The target was a stress-response A/B barrel domain-containing protein from Sporothrix, possibly a single domain of a larger chain. Its site lay where a helical surface meets a strand, with exposed hydrophobic side chains bordered by charged ones.

Target sequence: MTITHVVLLQFKDSADAEGLKAGLEQFLNLTQTCVHPTTQKPYVLSMQGGKDTSIEHFQNGHTHAFVAEFATVEDLEYYVKEDPVHQAFLRDTFPLVEKITTMNFESGKL

Starting minibinder, 88 residues: GALVRLIEGMNPDGDLSRMWPRVMAGVFEVLESEDLEEALAEMERAIELLKEKRRQSHRNKRQIQYFVDEAEIARRKIRERMAARAAQ

In silico complex, binder last:
Amino acid sequence: MTITHVVLLQFKDSADAEGLKAGLEQFLNLTQTCVHPTTQKPYVLSMQGGKDTSIEHFQNGHTHAFVAEFATVEDLEYYVKEDPVHQAFLRDTFPLVEKITTMNFESGKL
Amino acid sequence: GALVRLIEGMNPDGDLSRMWPRVMAGVFEVLESEDLEEALAEMERAIELLKEKRRQSHRNKRQIQYFVDEAEIARRKIRERMAARAAQ
């Protein structure tokens, strides 16, 4: 019943390494910092991510991937559209990014 | 401004994965502008152009609609800042 949110990112070659590392750690920490507006409790169930280590060479330039889980479509919609912590993260991160690809799914829904 | 020029150069049927972070960075930059009148004018022109790109698009209408939605949210925020300034 969870919704899986997948984000593939290509960071710019010019992205500052220290700033990039800090931003990536912030991304992983969204499970603690993003809270639901009604309950004031965390609602991002998990966040996994890291640098690409693929050997097939078909990552299409993406340097990092992140995978998050949400209990409901409504929580994912709030995260994407409204959450001020996520919006601040995006504001700080988008200038460092060359390319983004995303996909959402529910496991087993084919 | 820069956001409008970026959108003017957008290929409406191209691969928008590279445009996404650039458009959003531009939207946030306009939102942070201290010149609220200029910011509003830039965002209104951006919305007009994005709707035209959406009309032209054969395969990316939903992705361009996402940009329209984000720009409209930003316009609302700029208007809220103008209203707050007027209430001072």

Helix 2 of the starting binder lay across target L90, F94, P95, V97 and I100, with salt bridges to target R91 and E98 on either side. All structures and outcomes described here were computed, not measured, and remain plausible but unverified predictions.

## Mutant 1: A25V

Binder A25, in helix 2, rested against target F94 and P95. Predicted affinity rose when it became valine. V25 kept both partners, and binder P21 gained a contact with F94, so the larger side chain probably filled out this hydrophobic patch better. The mutant became the running best.

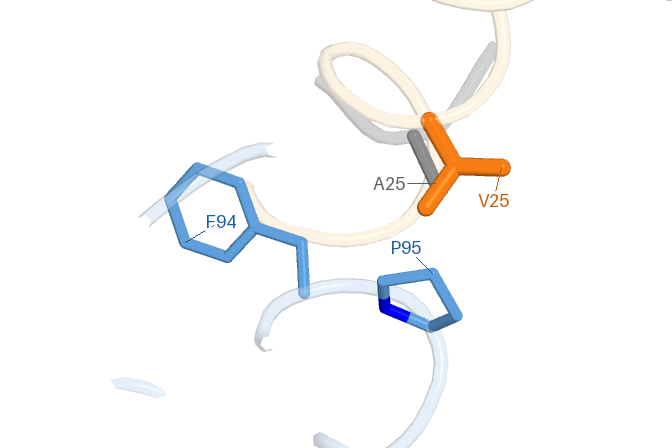
A25V beside target F94 and P95, with the old side chain in gray, the new one in orange and target residues in blue. Only one of the repeated predictions is pictured each time, with dashes for its possible hydrogen bonds; only those that persist from model to model count as bonds in the text.

## Mutant 2: S17H

Binder S17 touched target K99 and shared a backbone hydrogen bond with I100. Histidine left predicted affinity about the same and was not kept. H17 preserved that bond, left K99, and added hydrogen bonds to target T101 and the I100 backbone. These may merely have replaced bonds to water.

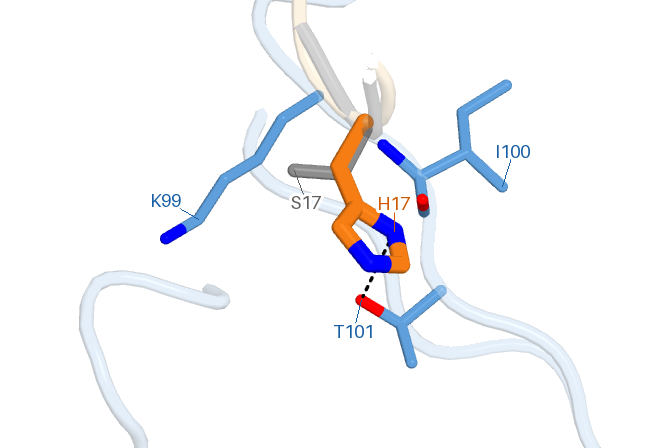
S17H with target K99, I100 and T101.

## Mutant 3: P21A

Binder P21 nestled among target F94, V97 and I100. The alanine mutant was predicted to bind more weakly. A21 still reached F94 and V97 but lost I100, suggesting that the proline ring fitted this nonpolar surface more fully than a methyl group could.

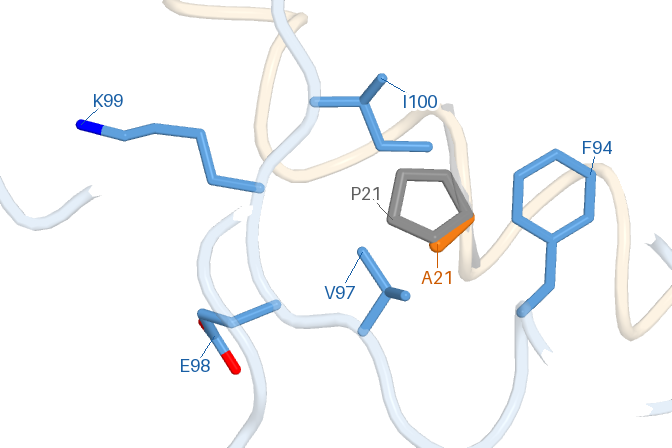
P21A near target F94, V97 and I100.

## Mutant 4: R22P and E32D

Binder R22 formed a salt bridge with target E98, and binder E32 another with target R91. The paired mutations were predicted to be harmless but offered no gain, so neither was kept. D32 retained its bridge, whereas P22 had no lasting contact. The bridge from position 22 thus appeared dispensable.

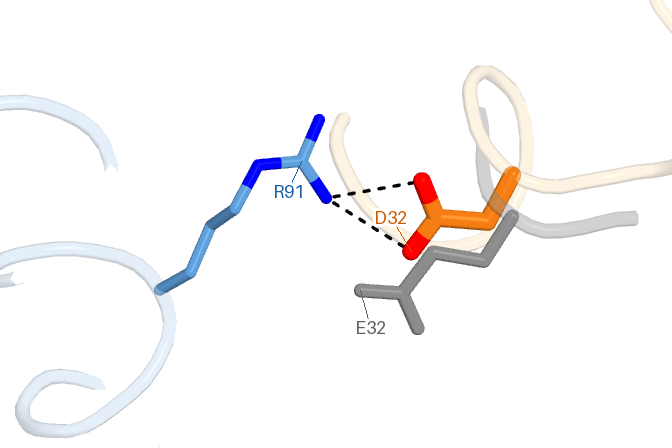
E32D beside target R91.

## Mutant 5: W20L and F28A

Binder W20 lay against target I100 and T102, while binder F28 covered target L90, R91 and F94. With both rings replaced, predicted affinity fell. L20 reached only I100, and A28 just grazed R91. Reduced hydrophobic burial was the likely cause, though the cost could not be assigned to either mutation.

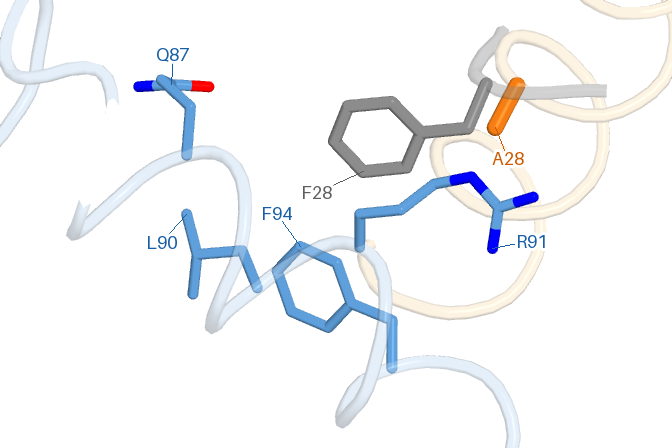
F28A with target Q87, L90, R91 and F94.

## Mutant 6: R22Y

Tyrosine replaced binder R22, the salt-bridge partner of target E98. This mutation was expected to reduce affinity. Y22 hydrogen-bonded to E98 and leaned on target K12. Because mutant 4 had tolerated losing the bridge, the penalty may have come from fitting a bulky ring between charged residues.

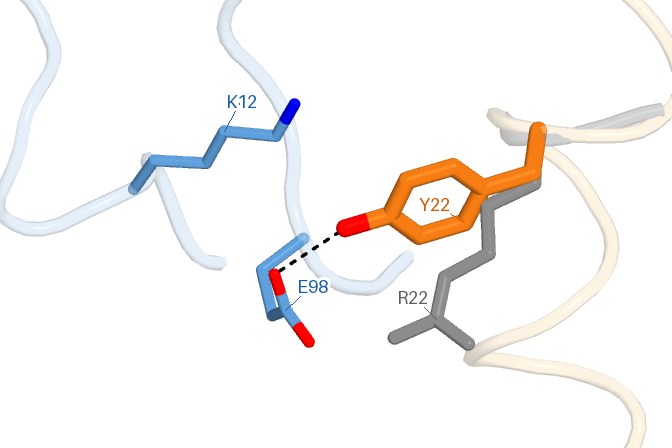
R22Y with target K12 and E98.

## Mutant 7: W20Y

Binder W20, which touched target I100 and T102, was changed to tyrosine. Predicted affinity held steady, and the running best stood. Y20 contacted target F94 and I100, binder F28 lost F94, and binder D69 gained a salt bridge with target K81. The gains and losses may have cancelled.

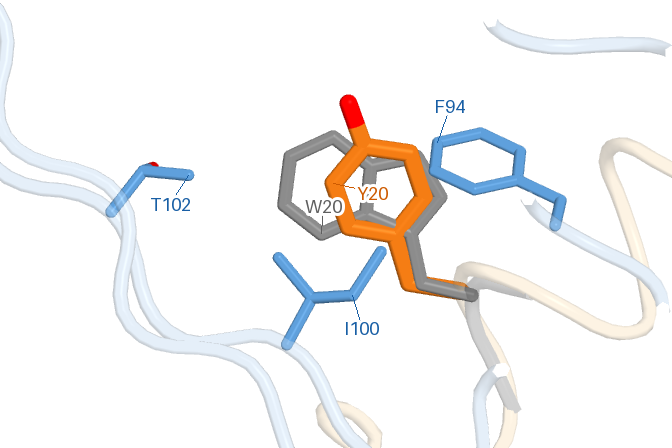
W20Y among target F94, I100 and T102.

## Mutant 8: E32Q and E70D

Binder E32 paired with target R91, while binder E70, in helix 4, only brushed target Q87. The mutations were predicted to be neutral together and were set aside. Q32 scarcely reached R91, D70 had no stable partner, and binder P21 and F28 lost target F94. The R91 bridge apparently contributed little.

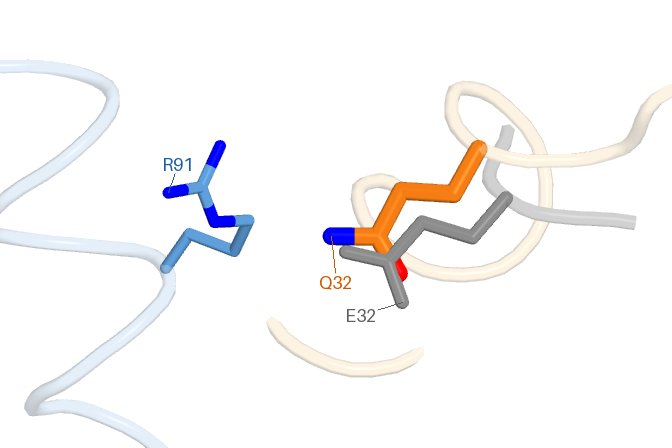
E32Q beside target R91.

## Mutant 9: Y66F

In helix 4, binder Y66 made only glancing contact with target V80. Removing its hydroxyl group was expected to enhance affinity. F66 settled against V80, and binder D69 formed a salt bridge with target K81. A wholly nonpolar ring probably suited the valine better. Y66F joined A25V in the running best.

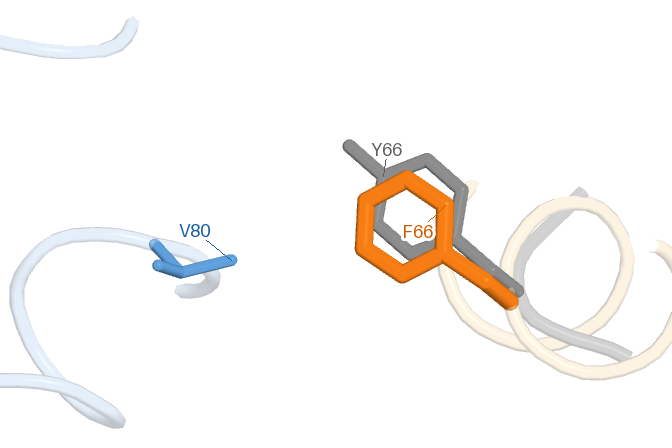
Y66F next to target V80.

## Mutant 10: R18N and F28M

Binder R18 bridged to target E98 and lay against the like-charged K99; binder F28 covered target L90, R91 and F94. Predicted affinity fell sharply for the double mutant. N18 hydrogen-bonded to E98, M28 lost L90, and binder F66, D69 and I73 lost their contacts with target V80 and K81. Losing the charge, the ring or both could have been responsible.

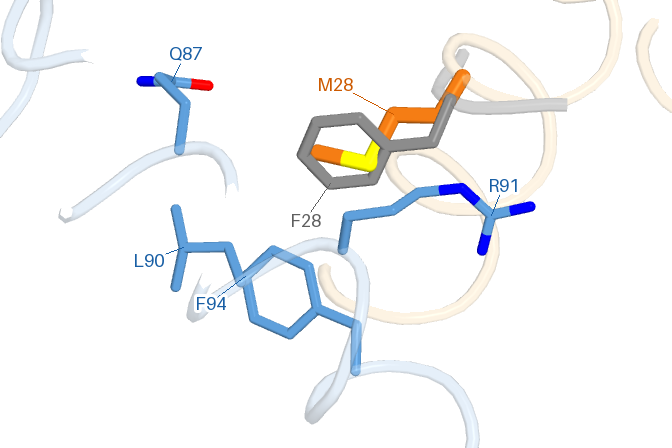
F28M with target Q87, L90, R91 and F94.

## Mutant 11: S17K and V25L

Binder S17 contacted target K99 and the I100 backbone, and binder V25 met target F94 and P95. Together these mutations were predicted to be harmful. K17 kept the backbone bond but shifted onto I100, L25 kept both partners, and binder F28 lost F94. Extra positive charge near K99 or crowding by leucine might explain the decline.

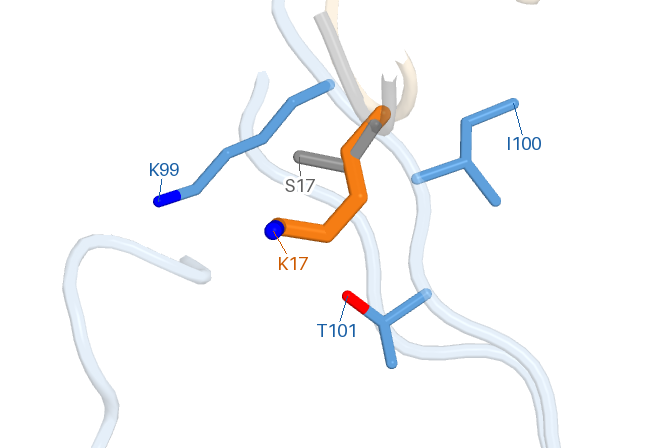
S17K with target K99, I100 and T101.

## Mutant 12: F28D

Aspartate took the place of binder F28 over target L90, R91 and F94. The mutant was predicted to bind far more weakly. D28 touched only R91, without a salt bridge, and the helix 4 contacts with target V80 and K81 were lost. A short, charged side chain probably could not cover this largely nonpolar surface.

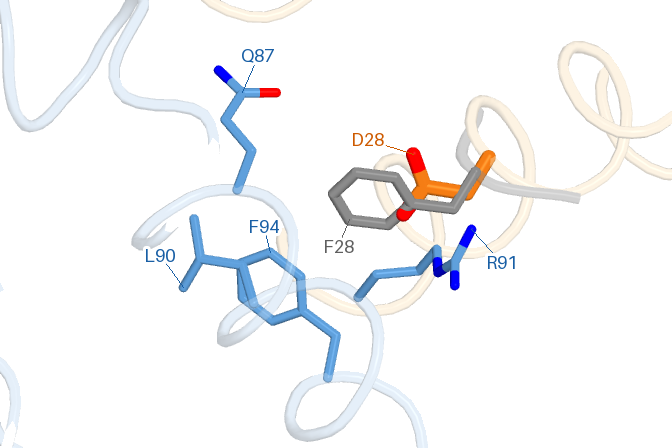
F28D with target Q87, L90, R91 and F94.

## Mutant 13: F66Y and E70P

Binder F66 rested on target V80, and binder E70 skimmed V80 and K81. Predicted affinity dropped when both were mutated. Y66 still met V80, but P70 had no steady partner, binder D69 and I73 lost K81, and binder F28 lost target F94. Undoing Y66F probably contributed, and proline may also have disturbed helix 4.

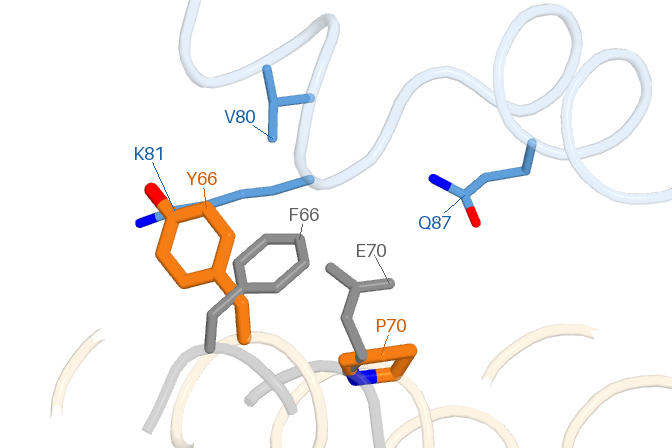
F66Y and E70P near target V80, K81 and Q87.

## Mutant 14: P21D and D69M

Binder P21 sat against target F94, V97 and I100, while binder D69 paired with target K81. This combination was expected to reduce affinity greatly. The mutant could not be placed reliably on the target, so its contacts were unknown. A charge in the hydrophobic patch was a plausible cause, although D69M also removed a salt-bridge partner.

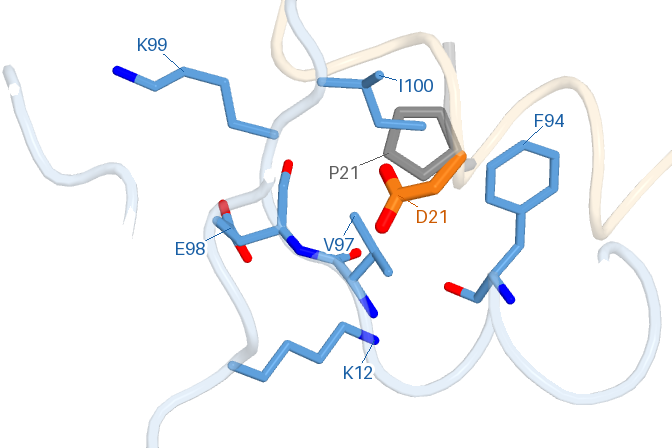
P21D, overlaid on the earlier design's pose, near target F94, V97, E98 and I100.

## Mutant 15: M24V

Binder M24 touched target F94. Valine made little difference to predicted affinity and was not carried forward. V24 still met F94, binder F28 exchanged F94 for target Q87, and binder E32 added packing against target R91. A shorter hydrophobic side chain seemed sufficient here.

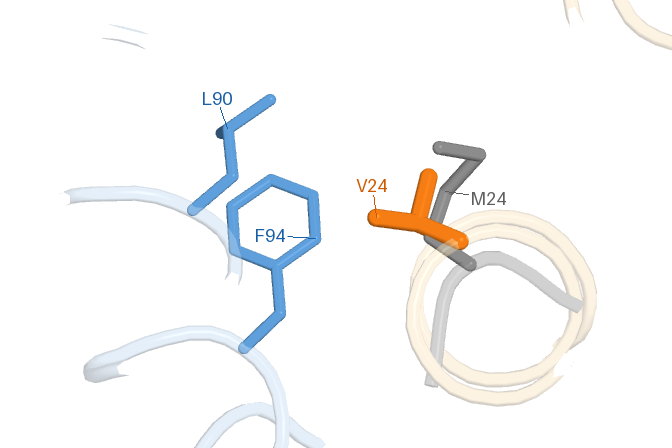
M24V beside target L90 and F94.

## Mutant 16: F28W

Binder F28, spanning target L90, R91 and F94, was enlarged to tryptophan. The mutation was predicted to be harmless but no better, so phenylalanine stayed. W28 held all three partners, suggesting that another large aromatic ring could serve. The helix 4 contacts with target V80 and K81 disappeared, so their loss alone was unlikely to explain mutants 10 and 12.

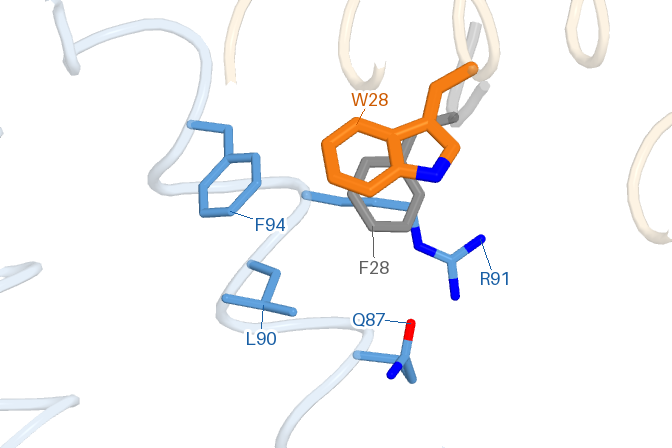
F28W with target Q87, L90, R91 and F94.

## Mutant 17: P21T

Threonine replaced binder P21 among target F94, V97 and I100. A steep fall in predicted affinity followed. T21 kept all three contacts and hydrogen-bonded to the backbone of target V97 and E98, while binder F28 lost F94. These contacts did not explain so large a drop; proline's rigidity or nonpolar shape may have mattered.

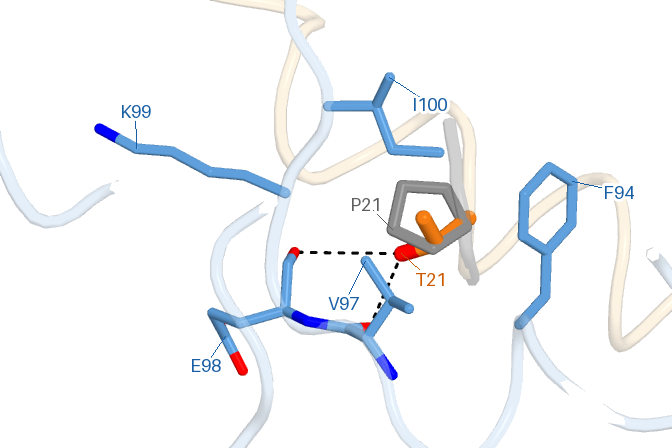
P21T near target F94, V97, E98 and I100.

## Mutant 18: F28H

Histidine was substituted for binder F28, which lay on target L90, R91 and F94. The result was predicted to bind more weakly. H28 retained R91 and F94 but lost L90, as had every replacement here except tryptophan. Its ring was probably too small or too polar for the patch.

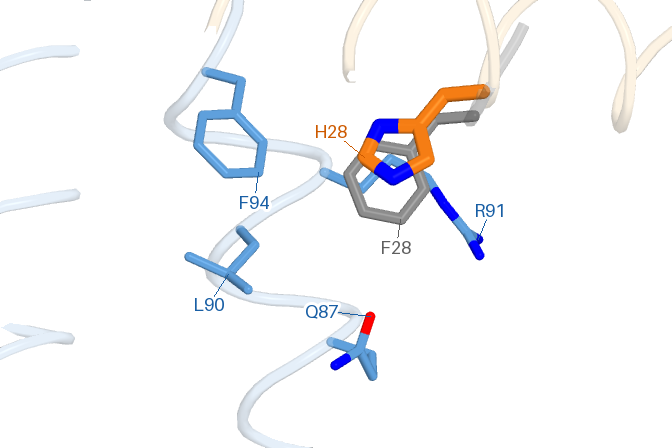
F28H with target Q87, L90, R91 and F94.

## Mutant 19: W20Y and E70Y

Binder W20 contacted target I100 and T102, and binder E70 lightly touched target V80 and K81. With two tyrosines, the mutant was predicted to bind more tightly and became the running best. Y20 met target F94 and I100, Y70 lay against target Q87 and hydrogen-bonded to it, and binder F28 lost F94. W20Y had been neutral in an earlier background, hinting at a role for Y70, but E70Y was never tested alone.

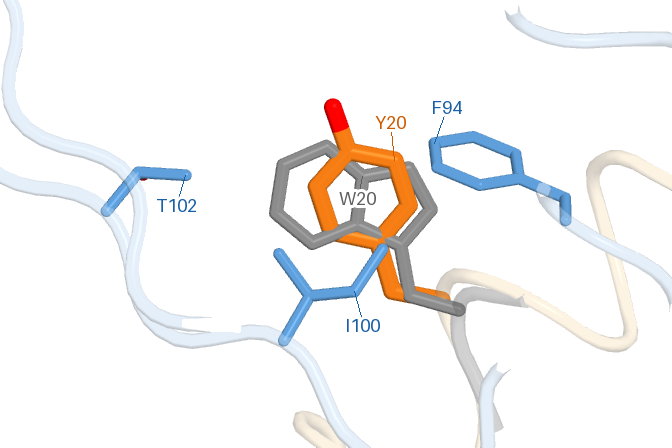
W20Y with target F94, I100 and T102.

## What the target favors

The best design overall carried W20Y, A25V, Y66F and E70Y. It was predicted to bind far more tightly than the starting design, through a confidently modelled interface.

Final sequence: GALVRLIEGMNPDGDLSRMYPRVMVGVFEVLESEDLEEALAEMERAIELLKEKRRQSHRNKRQIQFFVDYAEIARRKIRERMAARAAQ

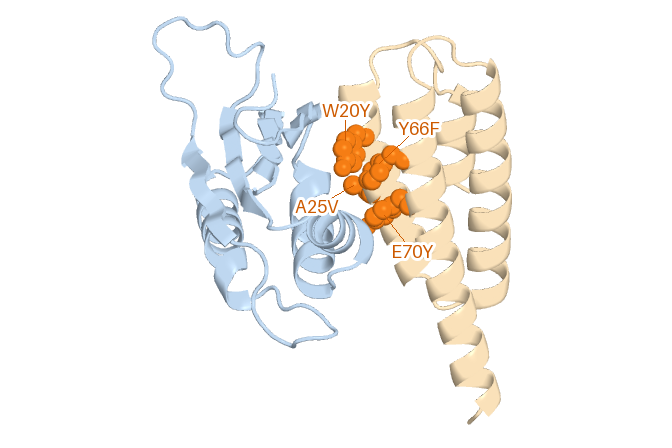
The final complex, with the target in pale blue, the binder in pale orange and the mutated side chains as orange spheres.

The predictions favored a hydrophobic face on binder helix 2, centered on target F94. This meant proline at binder position 21 against target V97 and I100, valine at 25 against target P95, and phenylalanine or tryptophan at 28 reaching target L90. Position 20 accepted tryptophan or tyrosine, and 24 methionine or valine. At the rim, the best design kept the backbone bond from binder S17 to target I100 and the bridge from binder R18 to target E98, while the bridges from binder R22 and E32 seemed less important.

On binder helix 4, the predictions favored phenylalanine at 66 against target V80 and, alongside Y20, tyrosine at 70 against target Q87. They argued against replacing P21, placing small or polar side chains at 28, or putting tyrosine at 22. Less certainly, because these came paired with other mutations, they also disfavored lysine at 17, asparagine at 18, leucine at 25 and proline at 70.